# Reading a minibinder interface on a YbaK-domain protein

The surface covered by the binder combines short strands, loops and parts of helices. It offers nonpolar side chains, exposed backbone and charges of both signs. It belongs to a YbaK/aminoacyl-tRNA synthetase-associated domain-containing protein, and the binder is a helical miniprotein of 80 residues. Every structure and outcome here is a prediction, with no binding measurement behind it.

Target: MQSEETLNGSALLASVQSAVATHGIVHEVMACPAELADTAEFCAHFGVSLEQSANTIVVTSKKVDPPHYAICVVLGTTRLDVNKKVKELLGVKRASFADADTTTALTGMEIGGVTAIGVRDLPIYIDSAVMEQTYVVMGGGNRTSKVRLDPRELAKLPGAAIVEGLANPKD

Starting binder: MSQEEIERYADSLSEQDKFLILQLAIREMAKEGISDEKYELYRRLSIVLLEKLKEYIDEEDLEELKRKFREAVRKYRRSR

Modelled complex:
């Protein structure tokens, strides 16, 4: 009896599942009860450390019409450099995190499950430290699934670019 | 949840997740029919997240979140 990989208990959001299939992304799906979707509880429950969690962050320009958006992928132990690196990448004078409504609208994903996998038509910047991990865990697009993969698989995503210095260590 | 547990949870979040979860917590505080227990949990969580975000997010976003938080508090107090 296999409870870990069944359809209903561990299904990725449809757009995420479509992206892994379309781009040939080698991955493992992990089921995550909704109450365990936050990063620290998930790590404790499944034995996954924060160093191997890869957070997906939607960023936006400020005071620019139309707004410039991008996807940033950084390790859970690091802090995205919004005030310098993100502004440079977007080509704008001011940038910030996209709010919850914008994040949901751009990704079609649930807050707490946002992932770069399955996002279309946005630049995807991946911090080089992410690529140094043996594996990472990312959201599955919903609050009930996660994706575990070799971070090098993320280079298969359309529009993905590896960026040095996208994030800085916390502390 | 104890205050210590709320602090630990907040510290486990990325700055972006603090920002997003804060927005959702404030929305939960403002929902019609929210229980006193859930309201208090989200109020305490919101306060912790606001404090931890003040150095890291855009000032206009911070001020808007503070405004929405205060409005959610007023709405709850009017509903008893």
């Amino acid at each position: 009896m296999q409870s870990e990989e069944t359809l209903n208990g561990s299904a990725l959001l449809a757009s995420v599942q479509s992206a892994v299939a379309t781009h040939g992304i080698v991955h493992e799906v992990m089921a995550c009860p909704a109450e365990l979707a936050d990063t620290a509880e998930f790590c404790a429950h499944f034995g996954v450390s924060l160093e191997q969690s890869a957070n997906t962050i939607v960023v936006t320009s400020k005071k620019v019409d139309p707004p410039h958006y991008a996807i940033c992928v950084v390790l859970g132990t690091t802090r995205l450099d919004v005030n310098k690196k993100v502004k440079e990448l977007l080509g704008v004078k001011r940038a910030s995190f996209a709010d919850a409504d914008t994040t949901t609208a751009l990704t079609g994903m649930e807050i707490g499950g946002v992932t770069a996998i399955g996002v279309r038509d946005l630049p995807i910047y991946i911090d080089s430290a992410v690529m140094e991990q043996t594996y990472v865990v990312m959201g599955g697009g919903n609050r009930t699934s996660k994706v575990r993969l070799d971070p090098r698989e993320l280079a298969k995503l359309p529009g993905a670019a590896i960026v040095e210095g996208l994030a800085n260590p916390k502390d | 949840m104890s205050q210590e547990e709320i602090e630990r949870y907040a510290d486990s979040l990325s700055e972006q997740d603090k920002f997003l979860i804060l927005q959702l917590a404030i929305r939960e505080m403002a929902k019609e029919g929210i229980s006193d227990e859930k309201y208090e949990l989200y109020r305490r969580l919101s306060i912790v997240l606001l404090e931890k975000l003040k150095e890291y997010i855009d000032e206009e976003d911070l001020e808007e979140l503070k405004r929405k938080f205060r409005e959610a508090v007023r709405k709850y107090r009017r509903s008893r």

Each mutant is made from the template, the best design so far, and compared with it. All swaps are in the binder.

## 1. F19W and Y56E

The mutant combining F19W and Y56E ranks worse. In helix 2, F19 rests against target F97 and D99. Tryptophan keeps these contacts and adds a hydrogen bond to the backbone of target A98. Loop residue 56 trades packing against target R79 for a salt bridge with it.

The new bonds look attractive, but the binder also shifts, and neither swap can be blamed alone.

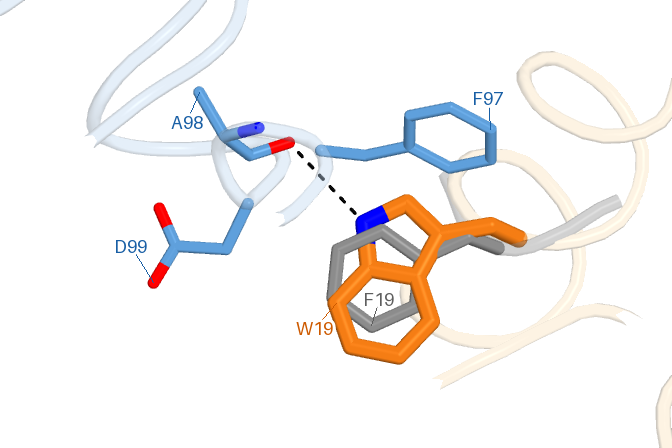
F19W beside target F97, A98 and D99, with the old side chain gray, the new one orange and target residues blue. Only one of the repeated predictions is pictured each time, with dashes for its possible hydrogen bonds; the text counts only contacts that most of the models share.

## 2. E15Y and D61Y

Predicted binding is weaker with E15Y and D61Y. Tyrosine at 15 retains packing on target R79 and F97 and reaches K170, but gives up the salt bridge to R79. In helix 4, tyrosine at 61 merely lies against target K62 and S96, where aspartate made a salt bridge and a hydrogen bond, respectively.

The binder moves, and its E60 loses target K63. Lost charge pairing may contribute, though the swaps cannot be separated.

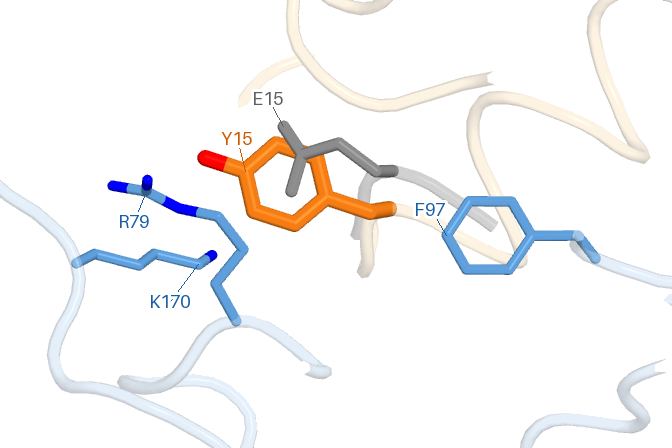
E15Y with target R79, F97 and K170.

## 3. L24I and E60Q

Together, L24I and E60Q are expected to hurt. Isoleucine at 24 touches target I111 just as leucine did. At the start of helix 4, E60 formed salt bridges with target K63 and R94, whereas neutral glutamine finds no lasting partner. The missing charge is a plausible cause, but L24I may also matter, and binder Y9 loses contact with target D38.

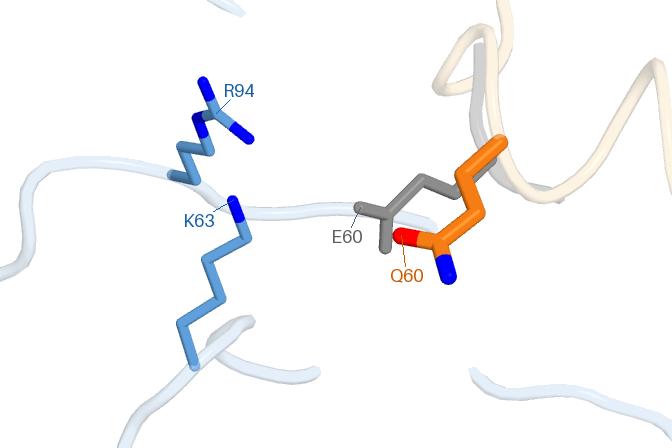
E60Q with target K63 and R94.

## 4. D61E

D61E ranks far worse. Aspartate pairs with target K62 and hydrogen-bonds to S96. Glutamate carries the same charge on a chain one carbon longer, yet the complex can no longer be placed with confidence. This suggests a need for the shorter reach, although the uncertain structure cannot show why.

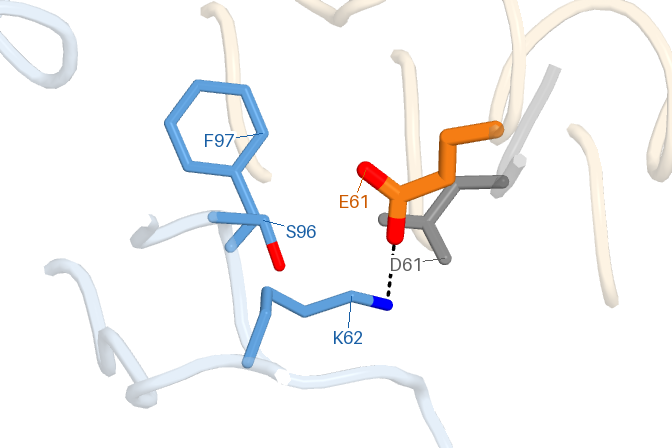
D61E with target K62, S96 and F97.

## 5. F19W and Q23S

With F19W and Q23S, predicted affinity is much lower. Tryptophan lies over target F97, A98 and D99. One helical turn along, Q23 packed against target D99 and A100 and hydrogen-bonded to the A100 backbone. Serine, probably too short, keeps none of this.

The binder shifts and its E60 loses the salt bridge to target R94. Both F19W mutants rank below the template, but neither isolates that swap.

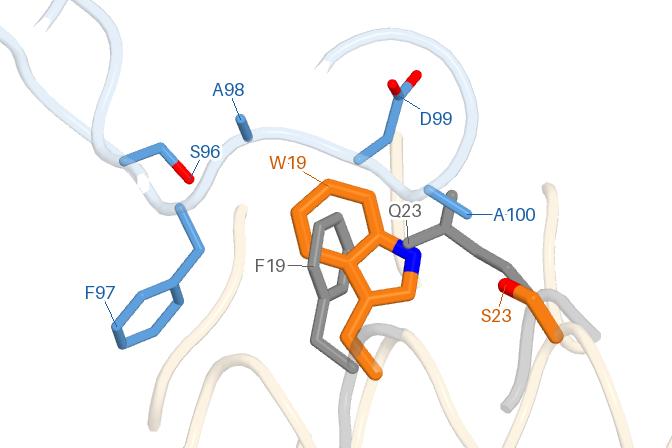
F19W and Q23S along target S96, F97, A98, D99 and A100.

## 6. E60D

E60D is computed to be favorable. Aspartate preserves the salt bridges to target K63 and R94 while giving up glutamate's packing against R94. A shorter acid has fewer rotatable bonds to immobilize and often suits the first turn of a helix, either of which could explain the gain. This mutant becomes the template.

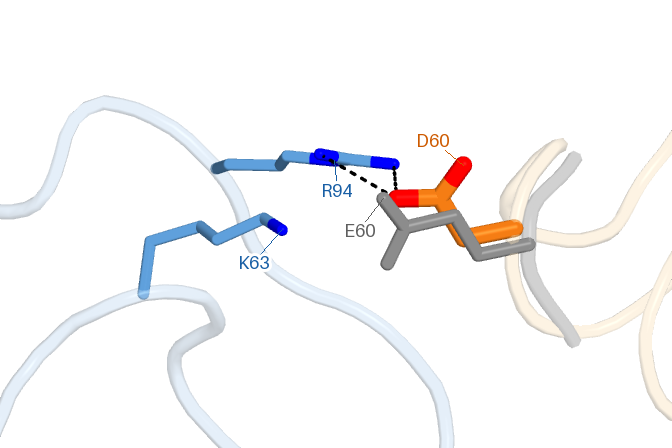
E60D with target K63 and R94.

## 7. D60W

Predicted binding weakens with D60W. The salt bridges to target K63 and R94 disappear, the tryptophan only grazes R94, and the binder shifts. An aromatic ring can stack against arginine, but here it appears to be a poor substitute for a negative charge.

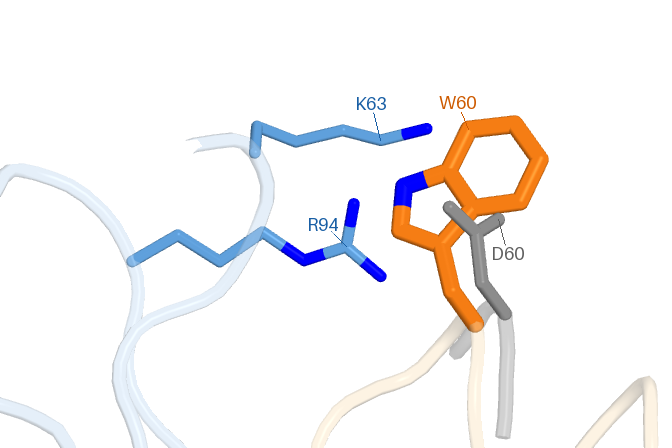
D60W with target K63 and R94.

## 8. E15Q

E15Q is expected to help. Glutamine gives up the salt bridge to target R79 but still packs against R79 and F97. It also contacts target L80 and hydrogen-bonds to its backbone. Unlike a carboxylate, an amide can donate a hydrogen bond as well as accept one, which may suit this exposed strand.

Nearby, binder Q16 gains contact with target V58 and hydrogen bonds to T103 and the A98 backbone, while binder D61 loses its bond to S96. The template now carries E60D and E15Q.

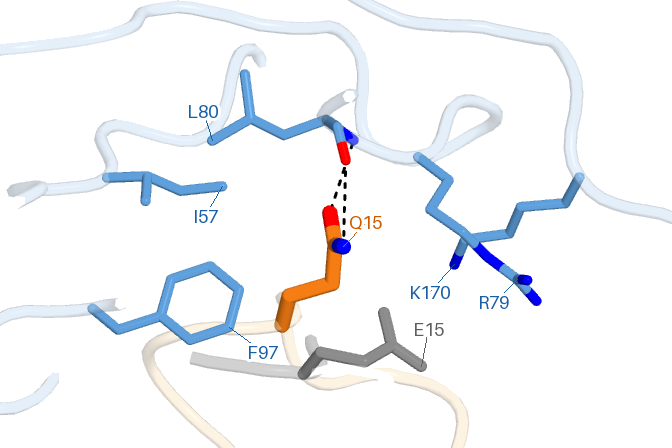
E15Q among target I57, R79, L80, F97 and K170.

## 9. L41Q

L41Q is computed to be strongly unfavorable. In this template, L41 of helix 3 packs against target F42, and glutamine makes no persistent contact. A polar amide is probably a poorer neighbor for that ring than leucine. Binder D61 regains its hydrogen bond to target S96, which does not rescue the mutant.

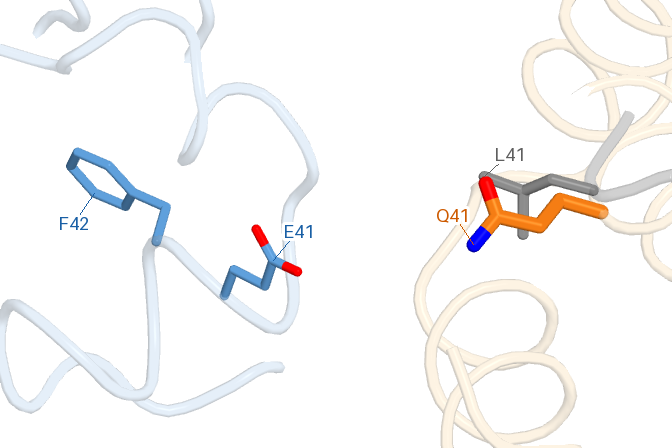
L41Q with target E41 and F42.

## 10. R27N

Predicted affinity falls steeply with R27N. From helix 2, arginine forms a salt bridge with target D101. Asparagine has neither the charge nor the length, and loses touch with the target. Binder Q16 also loses its contacts with target V58 and A98, and binder L20 leaves T103, so the salt bridge may help seat the whole helix.

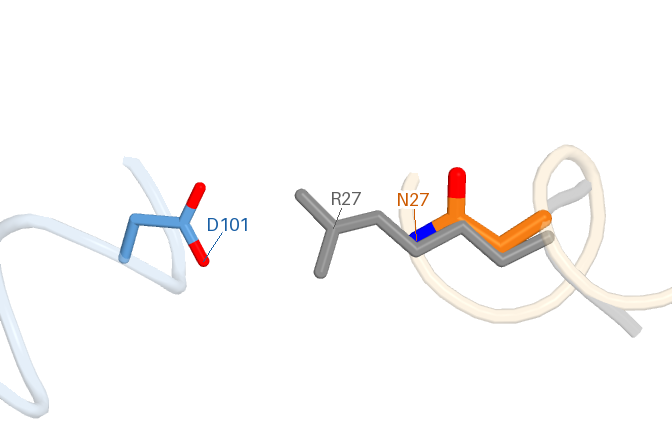
R27N with target D101.

## 11. K38I

The K38I mutant ranks worse. K38, in helix 3, lies against target E41, and isoleucine does not maintain the contact. No salt bridge is modelled there, but a long, positive side chain plausibly suits an acidic neighbor better than a branched hydrocarbon does.

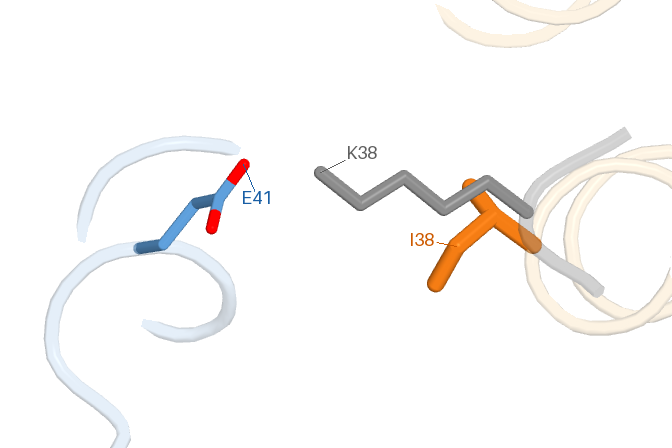
K38I with target E41.

## 12. S12L

S12L is expected to hurt considerably. At the end of helix 1, the backbone of S12 hydrogen-bonds to target S49. With leucine, that bond is gone and the residue packs against target A40.

The binder shifts, and its Q16 loses contacts with target V58, A98 and T103. Since the bond at 12 came from the backbone, the effect is probably indirect, with the larger side chain displacing the binder.

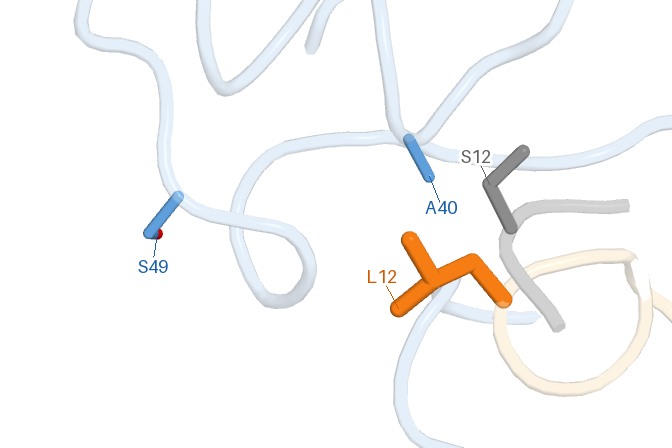
S12L with target A40 and S49.

## 13. Q16G and L20N

Predicted binding is stronger with Q16G and L20N, both in helix 2. Q16 packed against target I57, V58 and F97, and hydrogen-bonded to T103 and the backbones of V58 and A98. Glycine only brushes I57 and F97.

Asparagine at 20 keeps leucine's contacts with target A100 and I111, drops those with D99 and T103, and takes over hydrogen bonding to the A98 backbone. Binder D61 recovers its bond to target S96.

Perhaps removing the side chain at 16 makes room for this arrangement, but the contacts do not fully explain the gain, and credit belongs to the pair. Both swaps join the template.

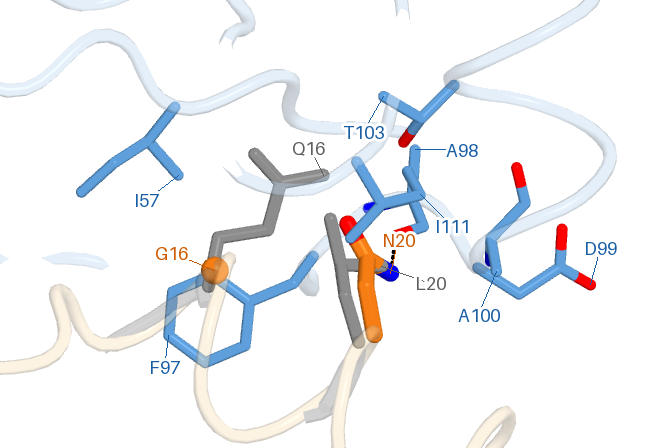
Q16G and L20N among target I57, F97, A98, D99, A100, T103 and I111.

## 14. D60P

D60P ranks much worse. Proline cannot form the salt bridges to target K63 and R94, and it restricts the backbone. The binder moves: its S14 leaves target I57, its F19 leaves A98, and its N20 switches from the A98 backbone to that of A100. New contacts from binder Q15 to target I57 and T78 apparently do not compensate.

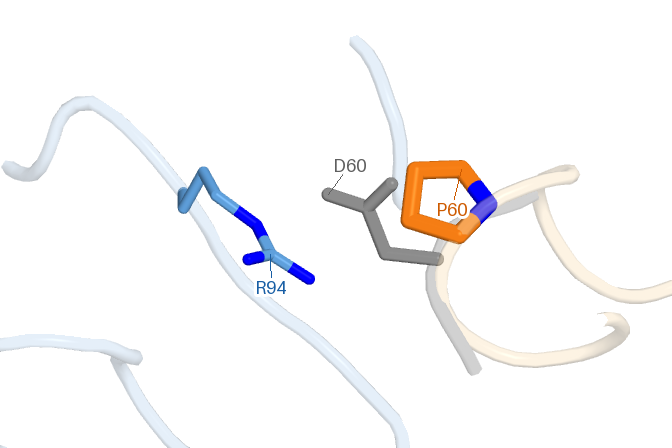
D60P near target R94, with the old binder superimposed on the new pose.

## 15. D60Y

D60Y gives much weaker predicted binding. Tyrosine makes only glancing contact with target R94, and the salt bridges to K63 and R94 are lost. Binder N20 again switches from target A98 to A100. Every neutral residue tried at 60 belongs to a lower-ranked mutant, which points to charge as the key property there.

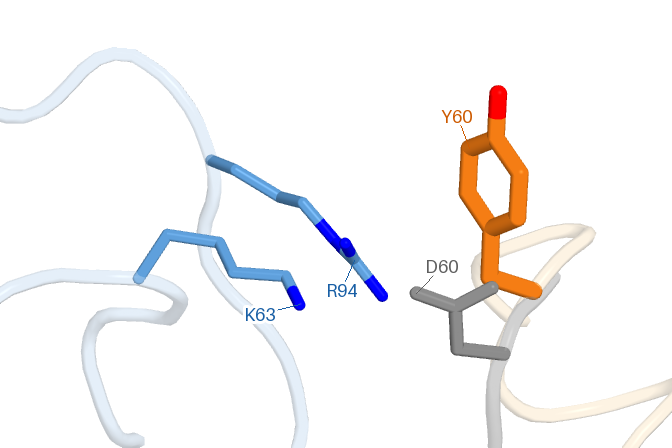
D60Y with target K63 and R94.

## The resulting design

The best design is mutant 13, carrying E15Q, Q16G, L20N and E60D. It ranks far better than the start, and its interface is predicted with confidence.

Final binder: MSQEEIERYADSLSQGDKFNILQLAIREMAKEGISDEKYELYRRLSIVLLEKLKEYIDEDDLEELKRKFREAVRKYRRSR

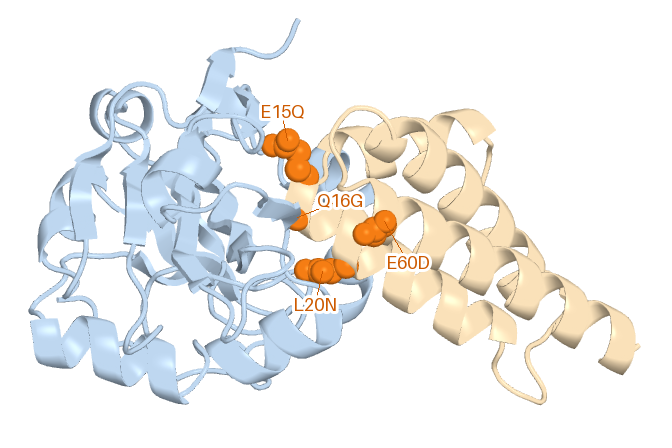
The whole final complex, with the target pale blue, the binder pale orange and side chains that differ from the start as orange spheres.

## What this target wants

The predictions favor a helix laid along target residues 97 to 101, with amides that meet exposed backbone. Binder Q15 bonds to target L80, N20 (introduced together with G16) to A98, and Q23 to A100. Binder F19 and L24 supply nonpolar packing against target F97 and I111, respectively, and R27 provides a long, positive partner for target D101.

At the target's basic patch, the predictions favor short acids: binder D60 against K63 and R94, and D61 against K62, with D58 also pairing with R94. They favor keeping binder S12, K38 and L41 too, although these are not among the final model's main contacts.

The changes they disfavor are neutral residues at 60, a longer acid at 61, a short neutral residue at 27, leucine's bulk at 12, isoleucine at 38 and a polar amide at 41. Large aromatic replacements at 15, 19 and 61 also call for caution, though each appears only alongside another swap.